# Shaping a nanobody against a RelE/StbE toxin

The target is a bacterial type II toxin-antitoxin system mRNA interferase toxin of the RelE/StbE family.

Target sequence: MAWTIEYDEEAVRDLKKLDRRAQREILDYMGQRIGRAEDPRSFGKPLRHSKFGLWRYRVRDYRIICQLQQAKLIVLVVAVGHRSNVYAD

Starting nanobody, numbered sequentially along the chain: EVQVVESGGGLVQPGGSLRLSCAASGFSLGFPGVVVAWYRQAPGNQHERVAIITRSGTADYRDSVKGRFTISRDNAKNTGYLQMNSLKSEDTAVYYCVTIRLNFSGQDEDYVYWGQGTQVTVSS

Predicted structure:
């Protein structure tokens, strides 16, 4: 069964900050590769302590953080960022 | 000296309610990418996720608590909450607040902070 890709409000804001090429690449990756996979965990890697249900994918230099909702078959994108960026206080 | 501290646990009868609090210090829950979760562990069992909430307020729940528990966060007060209603004996456990600060660096390190736990006991 294919999982549904959804975007949290924060992730939408993250995407809007990126150039159009990066936006398209990330949306295509999530929709065409992760959203068509039988198990989205076949790609990417879990965050530490995988019991949190958080998963990380990579598209070029971008990281895509997702909450995997297995009971609902939803991949919720919660954050997107460039690997060289750290949150500023 | 990042800390999360749980409070609000106790002894309650079946059908009762409790509200757990998770006070964070040393960092801001308002930072981008900060996720708050509640886990619980009963004696002899592994930790299990009870609820998780994103910074924007999108929540998800373990099926066994859905409709009875509500996770929330008040970023201005630097505090997370778990409202537990219609409590059952199987909800008896130590409840842990867990905060996760996501790291986008290429080193694949994330900051995970656990509280010390607060006991919830549901007994008739």
């Amino acid at each position: 069964m294919a999982w549904t890709i959804e975007y949290d409000e924060e992730a939408v804001r993250d995407l809007k900050k990126l150039d159009r090429r990066a936006q398209r690449e990330i949306l295509d990756y999530m929709g065409q590769r992760i959203g068509r996979a039988e198990d989205p965990r076949s790609f990417g890697k879990p965050l530490r302590h995988s019991k949190f249900g958080l998963w990380r994918y990579r598209v070029r230099d971008y990281r895509i953080i997702c909450q995997l909702q297995q009971a609902k078959l939803i991949v919720l994108v919660v954050a997107v960022g460039h690997r060289s960026n750290v949150y500023a206080d | 000296e990042v800390q999360v501290v749980e409070s609000g646990g106790g002894l309650v009868q079946p059908g009762g309610s409790l509200r757990l609090s998770c006070a964070a210090s040393g960092f801001s829950l308002g930072f981008p990418g900060v996720v708050v979760a509640w886990y619980r562990q009963a004696p002899g069992n592994q930790h299990e996720r009870v609820a998780i909430i994103t910074r924007s307020g999108t929540a998800d729940y373990r099926d066994s608590v859905k409709g009875r528990f509500t996770i929330s966060r008040d970023n201005a007060k630097n505090t997370g909450y778990l409202q537990m209603n219609s409590l059952k004996s199987e909800d008896t456990a130590v409840y842990y607040c867990v905060t996760i600060r996501l790291n986008f660096s290429g080193q694949d390190e994330d900051y995970v902070y656990w509280g010390q736990g607060t006991q919830v006991t549901v007994s008739s």

All structures and outcomes here are computed predictions, untested by experiment.

## 1. F104L

Problem: The binder's Phe104, in CDR3, rests against target Arg63, Ile65, Ala79, Val80, Gly81 and Tyr87. Is the F104L mutant a stronger binder than the starting design?

Solution: No, it is predicted to be weaker, so the start remains the working design. The mutant has no reliable pose, but leucine is plausibly too small to replace the broad aromatic ring.

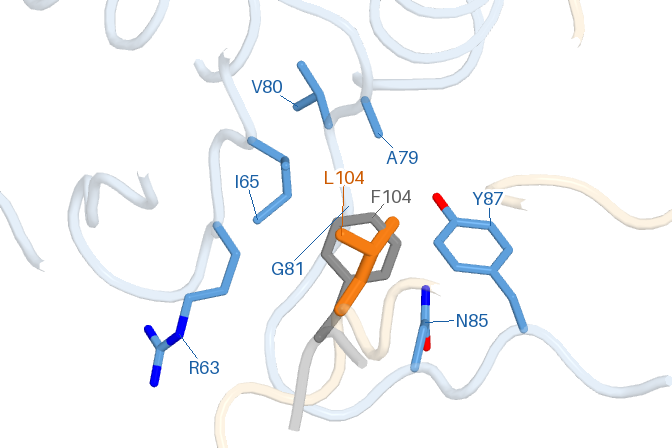
F104L near target Arg63, Ile65 and Tyr87, with the old side chain gray, the new one orange and target residues blue. Dashes in these pictures mark polar contacts in a single prediction; some don't hold up in repeat predictions, and the text doesn't count them.

## 2. G106Y

Problem: Gly106, in CDR3, only grazes target Arg63 and Arg83. How does G106Y alter recognition of the target?

Solution: Predicted recognition is essentially unchanged, and glycine stays. Tyrosine merely brushes the same arginines, while binder Asp108 loses its salt bridge to target Arg56. Bulk alone seems to offer little here.

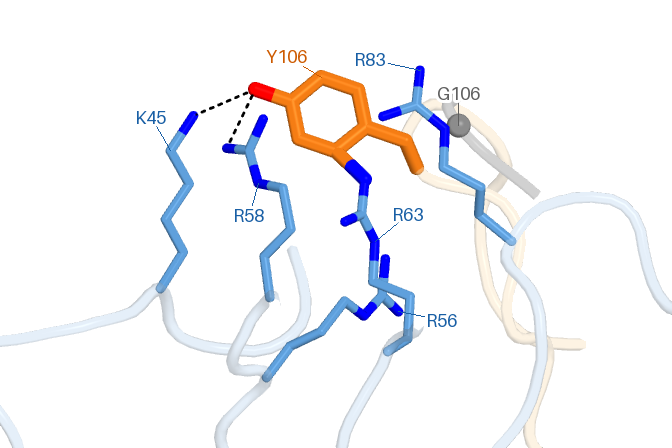
G106Y with target Arg56, Arg63 and Arg83.

## 3. N103D

Problem: Asn103, in CDR3, makes faint contact with target Val86. What is N103D likely to do to binding?

Solution: Likely diminish it, so asparagine stays. No dependable pose emerges to show why, though the two side chains' similar shapes point to the added charge or the lost hydrogen-bond donor.

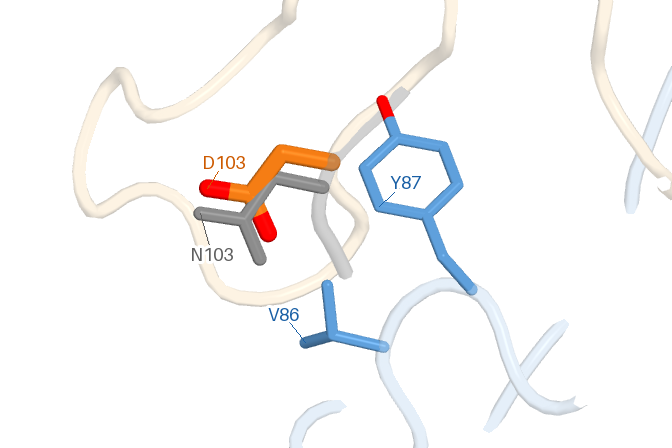
N103D beside target Val86 and Tyr87.

## 4. I100H

Problem: Ile100, in CDR3, lies against target Phe52 and Leu54. Does the I100H mutant bind more tightly or more loosely than the working design?

Solution: Neither; it is predicted to bind about as well and is set aside. Histidine keeps both contacts and adds target Leu47, but its polarity may offset the extra packing on this greasy patch.

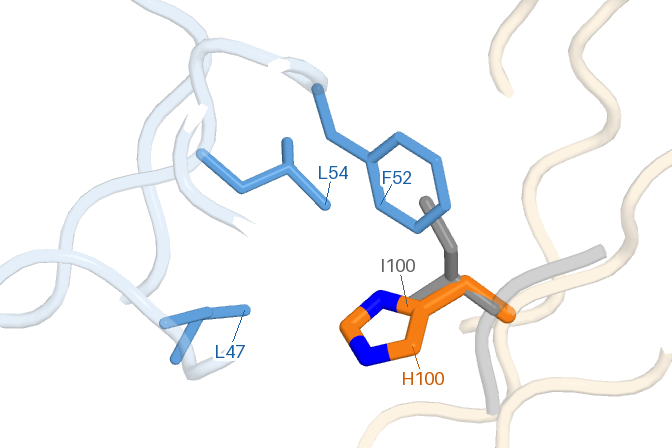
I100H with target Leu47, Phe52 and Leu54.

## 5. G106D

Problem: Binder Gly106 has no side chain to offer nearby target Arg63 and Arg83. Does G106D make the nanobody a weaker binder?

Solution: No, a far stronger one is predicted, and it becomes the working design. Asp106 forms a salt bridge with target Arg63, although binder Thr54 loses contact with target Val78. Since tyrosine brings no gain here, the negative charge is probably what counts.

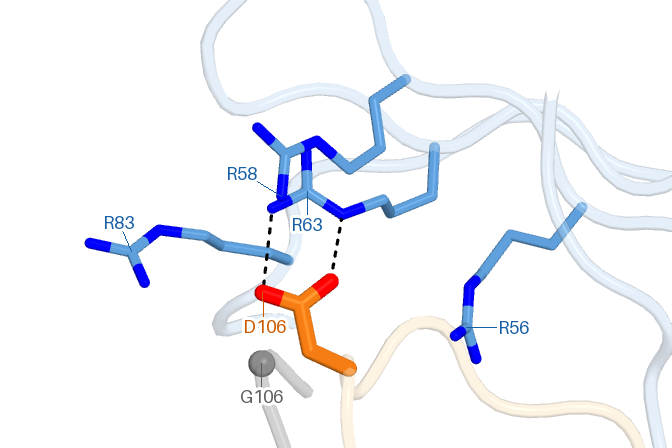
G106D among target Arg56, Arg58, Arg63 and Arg83.

## 6. R101Y/D106V

Problem: In CDR3, Arg101 forms a salt bridge with target Asp89, as Asp106 does with target Arg63. Is the R101Y/D106V mutant a stronger binder than the working design?

Solution: No, it is predicted to be far weaker and is dropped. Its pose is uncertain. Neither new residue can form a salt bridge, a likely cause, but their effects cannot be separated.

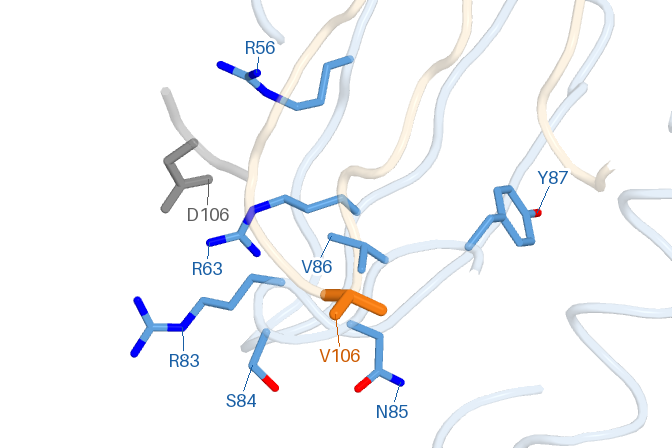
D106V, laid onto the working design's pose, near target Arg56, Arg63 and Arg83.

## 7. D110L/Y111E

Problem: In CDR3, Asp110 touches target Leu47, while Tyr111 has no consistent partner. How does D110L/Y111E alter recognition?

Solution: Predicted recognition improves, and both substitutions are carried forward. Leu110 gives target Leu47 a hydrophobic neighbour, and Glu111 packs against and hydrogen-bonds to target Tyr87. Binder Arg101 also meets that tyrosine, while binder Pro32 leaves it for target Ala88 and Asp89. Either substitution, or both, could supply the gain.

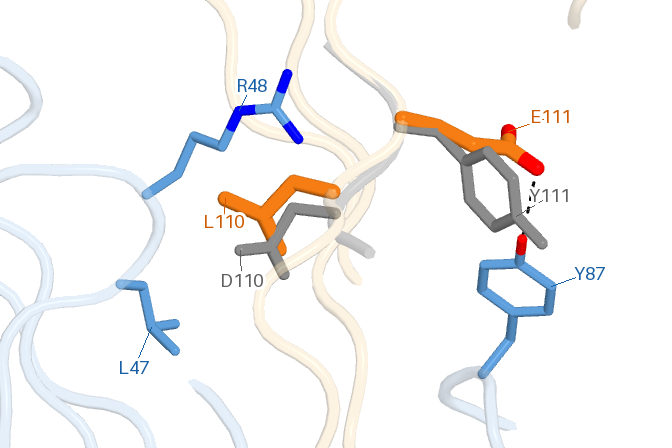
D110L/Y111E with target Leu47, Arg48 and Tyr87.

## 8. R101K

Problem: Binder Arg101 now leans on target Tyr87. What is R101K likely to do to binding?

Solution: Likely nothing, so arginine stays. Lysine finds no lasting contact, and binder Phe104 loses a backbone hydrogen bond to target Val86. A new salt bridge from binder Asp106 to target Arg58 may compensate.

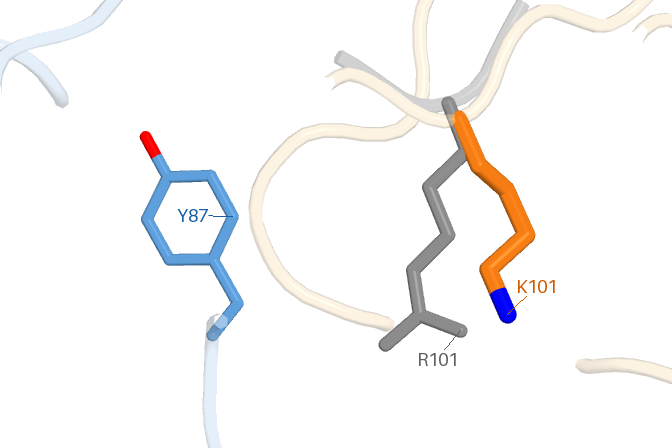
R101K beside target Tyr87.

## 9. L102G

Problem: Leu102, in CDR3, nestles against target Ile65 and Val78. Does the L102G mutant bind more tightly or more loosely?

Solution: More loosely, by prediction, so leucine stays. Glycine only skims target Ile65, Val86 and Tyr87. Lost hydrophobic packing and a floppier loop probably outweigh gains elsewhere, including a salt bridge from binder Asp108 to target Arg48.

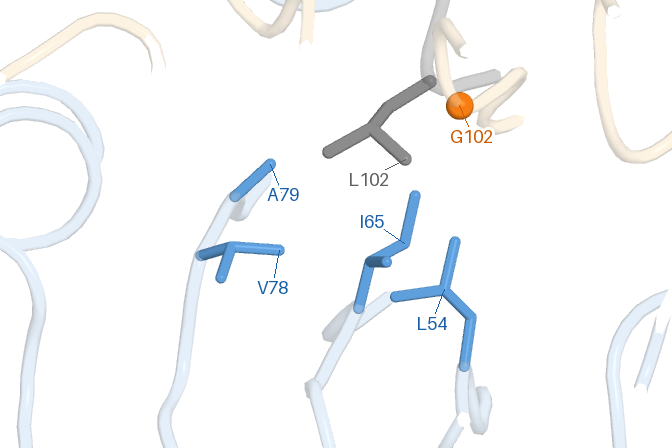
L102G with target Leu54, Ile65, Val78 and Ala79.

## 10. V35L

Problem: Val35, in CDR1, makes no sustained contact with the target. Does V35L make the nanobody a weaker binder?

Solution: No, it is predicted to be stronger, and Leu35 joins the working design. Leucine reaches target Leu54, its extra length apparently closing a gap between hydrophobic surfaces.

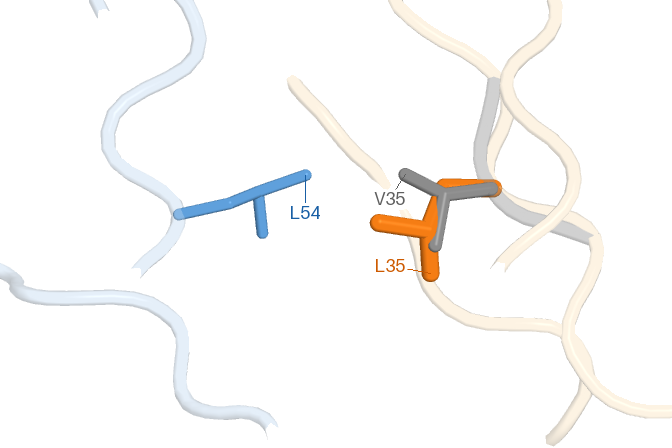
V35L beside target Leu54.

## 11. A59L

Problem: Ala59, in CDR2, lightly brushes target Lys72. Is the A59L mutant a stronger binder than the working design?

Solution: No, it is modelled as weaker, and alanine stays. Leucine only grazes target Gln69 and Lys72, while binder Ile52 and Asp108 gain interactions. The contacts do not explain the decline.

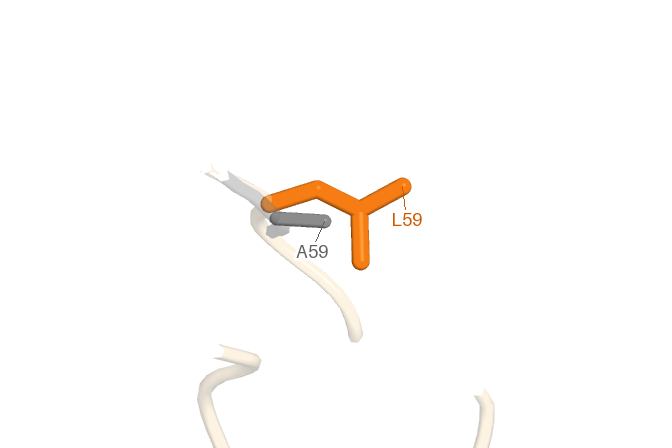
A59L, with no target residue close enough to draw.

## 12. N103V

Problem: Binder Asn103 now sits against target Val86 and Tyr87. How does N103V alter recognition?

Solution: Predicted recognition worsens, so asparagine stays. Valine holds no stable contact, and binder Pro32 and Arg101 lose their packing on the target's C-terminal tail. With aspartate also faring worse, the neutral amide may help organise this region.

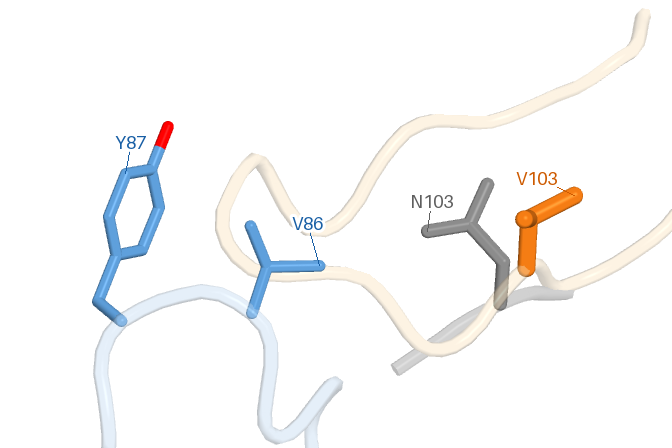
N103V with target Val86 and Tyr87.

## 13. S56R/D106Y

Problem: Ser56, in CDR2, hydrogen-bonds to target Asp8. Binder Asp106 now pairs with target Arg63 and Arg83, and its backbone hydrogen-bonds to target Arg56. What is S56R/D106Y likely to do to binding?

Solution: Likely diminish it greatly, so neither is kept. The new arginine pairs with target Glu9 but sits near the like charge of target Arg13, while the tyrosine scarcely reaches target Arg83. Losing aspartate's salt bridges probably matters, though S56R may share the blame.

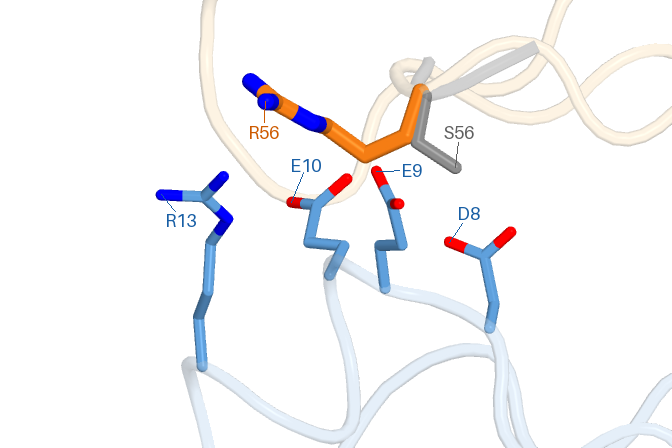
S56R near target Asp8, Glu9, Glu10 and Arg13.

## 14. F31L

Problem: Phe31, in CDR1, has no regular target partner in the working design. Does the F31L mutant bind more tightly or more loosely?

Solution: Neither; predicted binding is about the same, and phenylalanine stays. Leucine finds no partner either, suggesting that this side chain now contributes little.

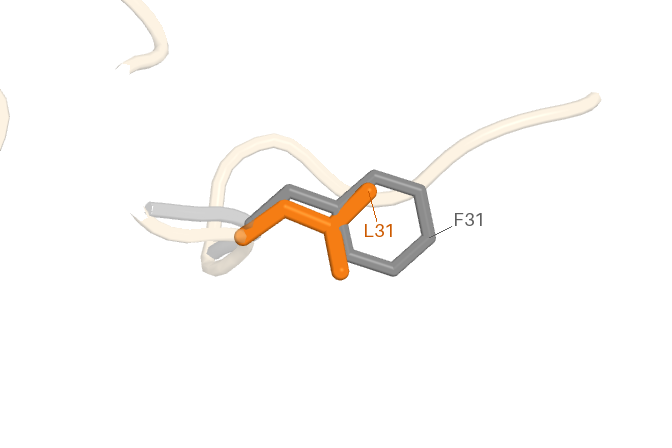
F31L, with no target residue near enough to show.

## 15. R101Y/L110G

Problem: Binder Arg101 touches target Tyr87, and binder Leu110 touches target Leu47. Does R101Y/L110G make the nanobody a weaker binder?

Solution: Yes, it is predicted to be weaker and is discarded. Neither new residue engages the target steadily, and binder Leu102 loses target Val78. The lost packing probably outweighs contacts gained elsewhere, but neither substitution can be singled out.

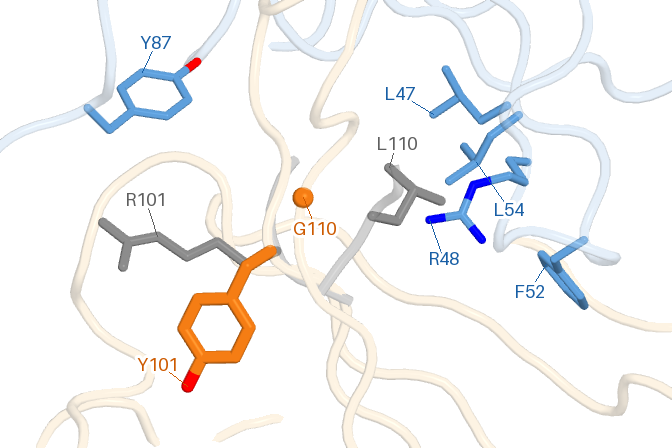
R101Y/L110G with target Leu47, Phe52, Leu54 and Tyr87.

## 16. P32N

Problem: Pro32, in CDR1, rests on target Ala88 and Asp89. Is the P32N mutant a stronger binder than the working design?

Solution: No, it is predicted to be far weaker, so proline stays. Asparagine contacts target Tyr87 instead. Although binder Arg55 gains polar contacts, binder Gly33, Tyr39 and Arg49 lose hydrogen bonds to target Glu10, Lys51 and Phe52, respectively. Proline's rigidity may keep the wider interface aligned.

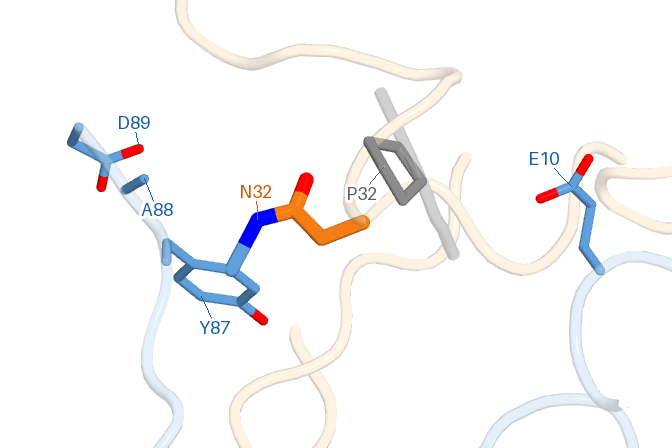
P32N with target Glu10, Tyr87, Ala88 and Asp89.

## 17. T58L

Problem: Thr58, in CDR2, hydrogen-bonds to target Asp8 and touches target Leu76. How does T58L alter recognition?

Solution: Predicted recognition is about unchanged, and threonine stays. Leucine keeps the packing but gives up the hydrogen bond, perhaps affordable because binder Thr54 and Ser56 also bond to that aspartate.

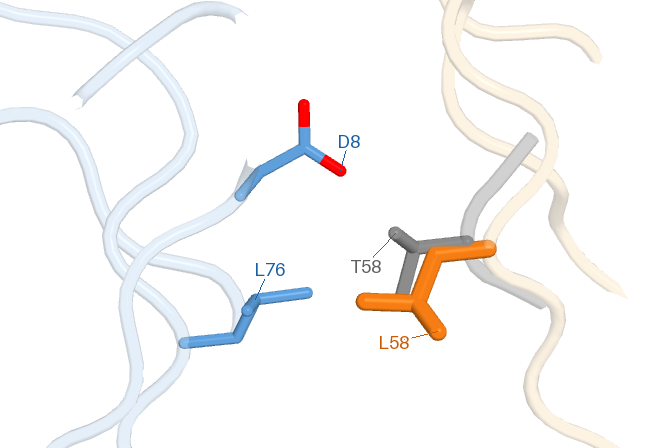
T58L beside target Asp8 and Leu76.

## 18. F104R/D108E

Problem: Binder Phe104 covers the patch around target Ile65, Val80 and Tyr87, with a backbone hydrogen bond to target Val86. Asp108, also in CDR3, touches target Leu47 and hydrogen-bonds to the backbone of target Arg48. What is F104R/D108E likely to do to binding?

Solution: Likely diminish it, so neither is adopted. Arg104 forms salt bridges with target Glu10 and Asp14, and Glu108 with target Arg56 and Arg58. These seem not to repay the lost aromatic packing, which fits F104L, although D108E could also contribute.

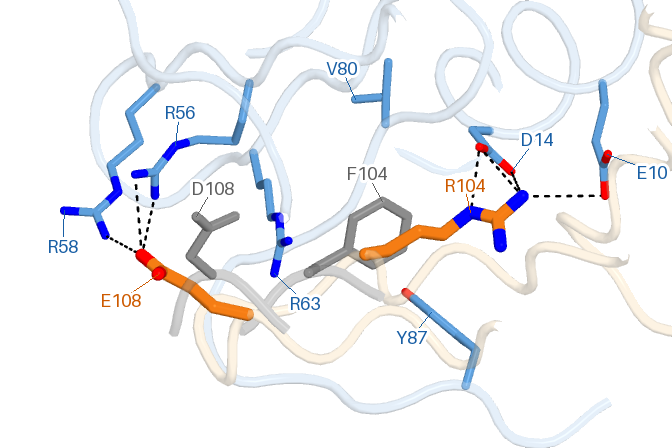
F104R/D108E with target Glu10, Asp14, Arg56 and Arg58.

## What this target wants

The best design overall is V35L/G106D/D110L/Y111E, with a confidently modelled interface and far better predicted binding than the start.

Final sequence: EVQVVESGGGLVQPGGSLRLSCAASGFSLGFPGVLVAWYRQAPGNQHERVAIITRSGTADYRDSVKGRFTISRDNAKNTGYLQMNSLKSEDTAVYYCVTIRLNFSDQDELEVYWGQGTQVTVSS

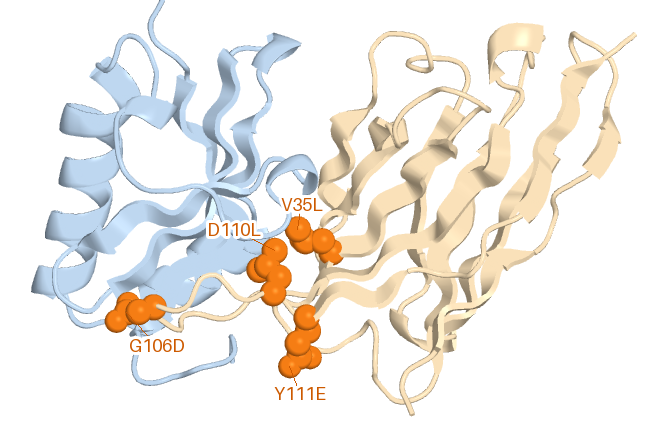
The final complex, with the target pale blue, the binder pale orange and side chains that differ from the start as orange spheres.

The predictions favor an interface built around CDR3, with aromatic Phe104 and hydrophobic Leu102 covering the target's strands, and acidic Asp106 facing target Arg63 and Arg83. They also favor a leucine at binder position 35 to reach target Leu54 and, as a pair, Leu110 and Glu111 against target Leu47 and Tyr87. Beside the target's tail, they prefer the binder's rigid Pro32 and neutral, polar Asn103.

Binder positions 31, 58, 100 and 101 tolerate the single substitutions tried, without predicted gain. The predictions argue against shrinking Leu102 or Phe104, removing the charge at 106, replacing Pro32 or Asn103, and enlarging Ala59 to leucine.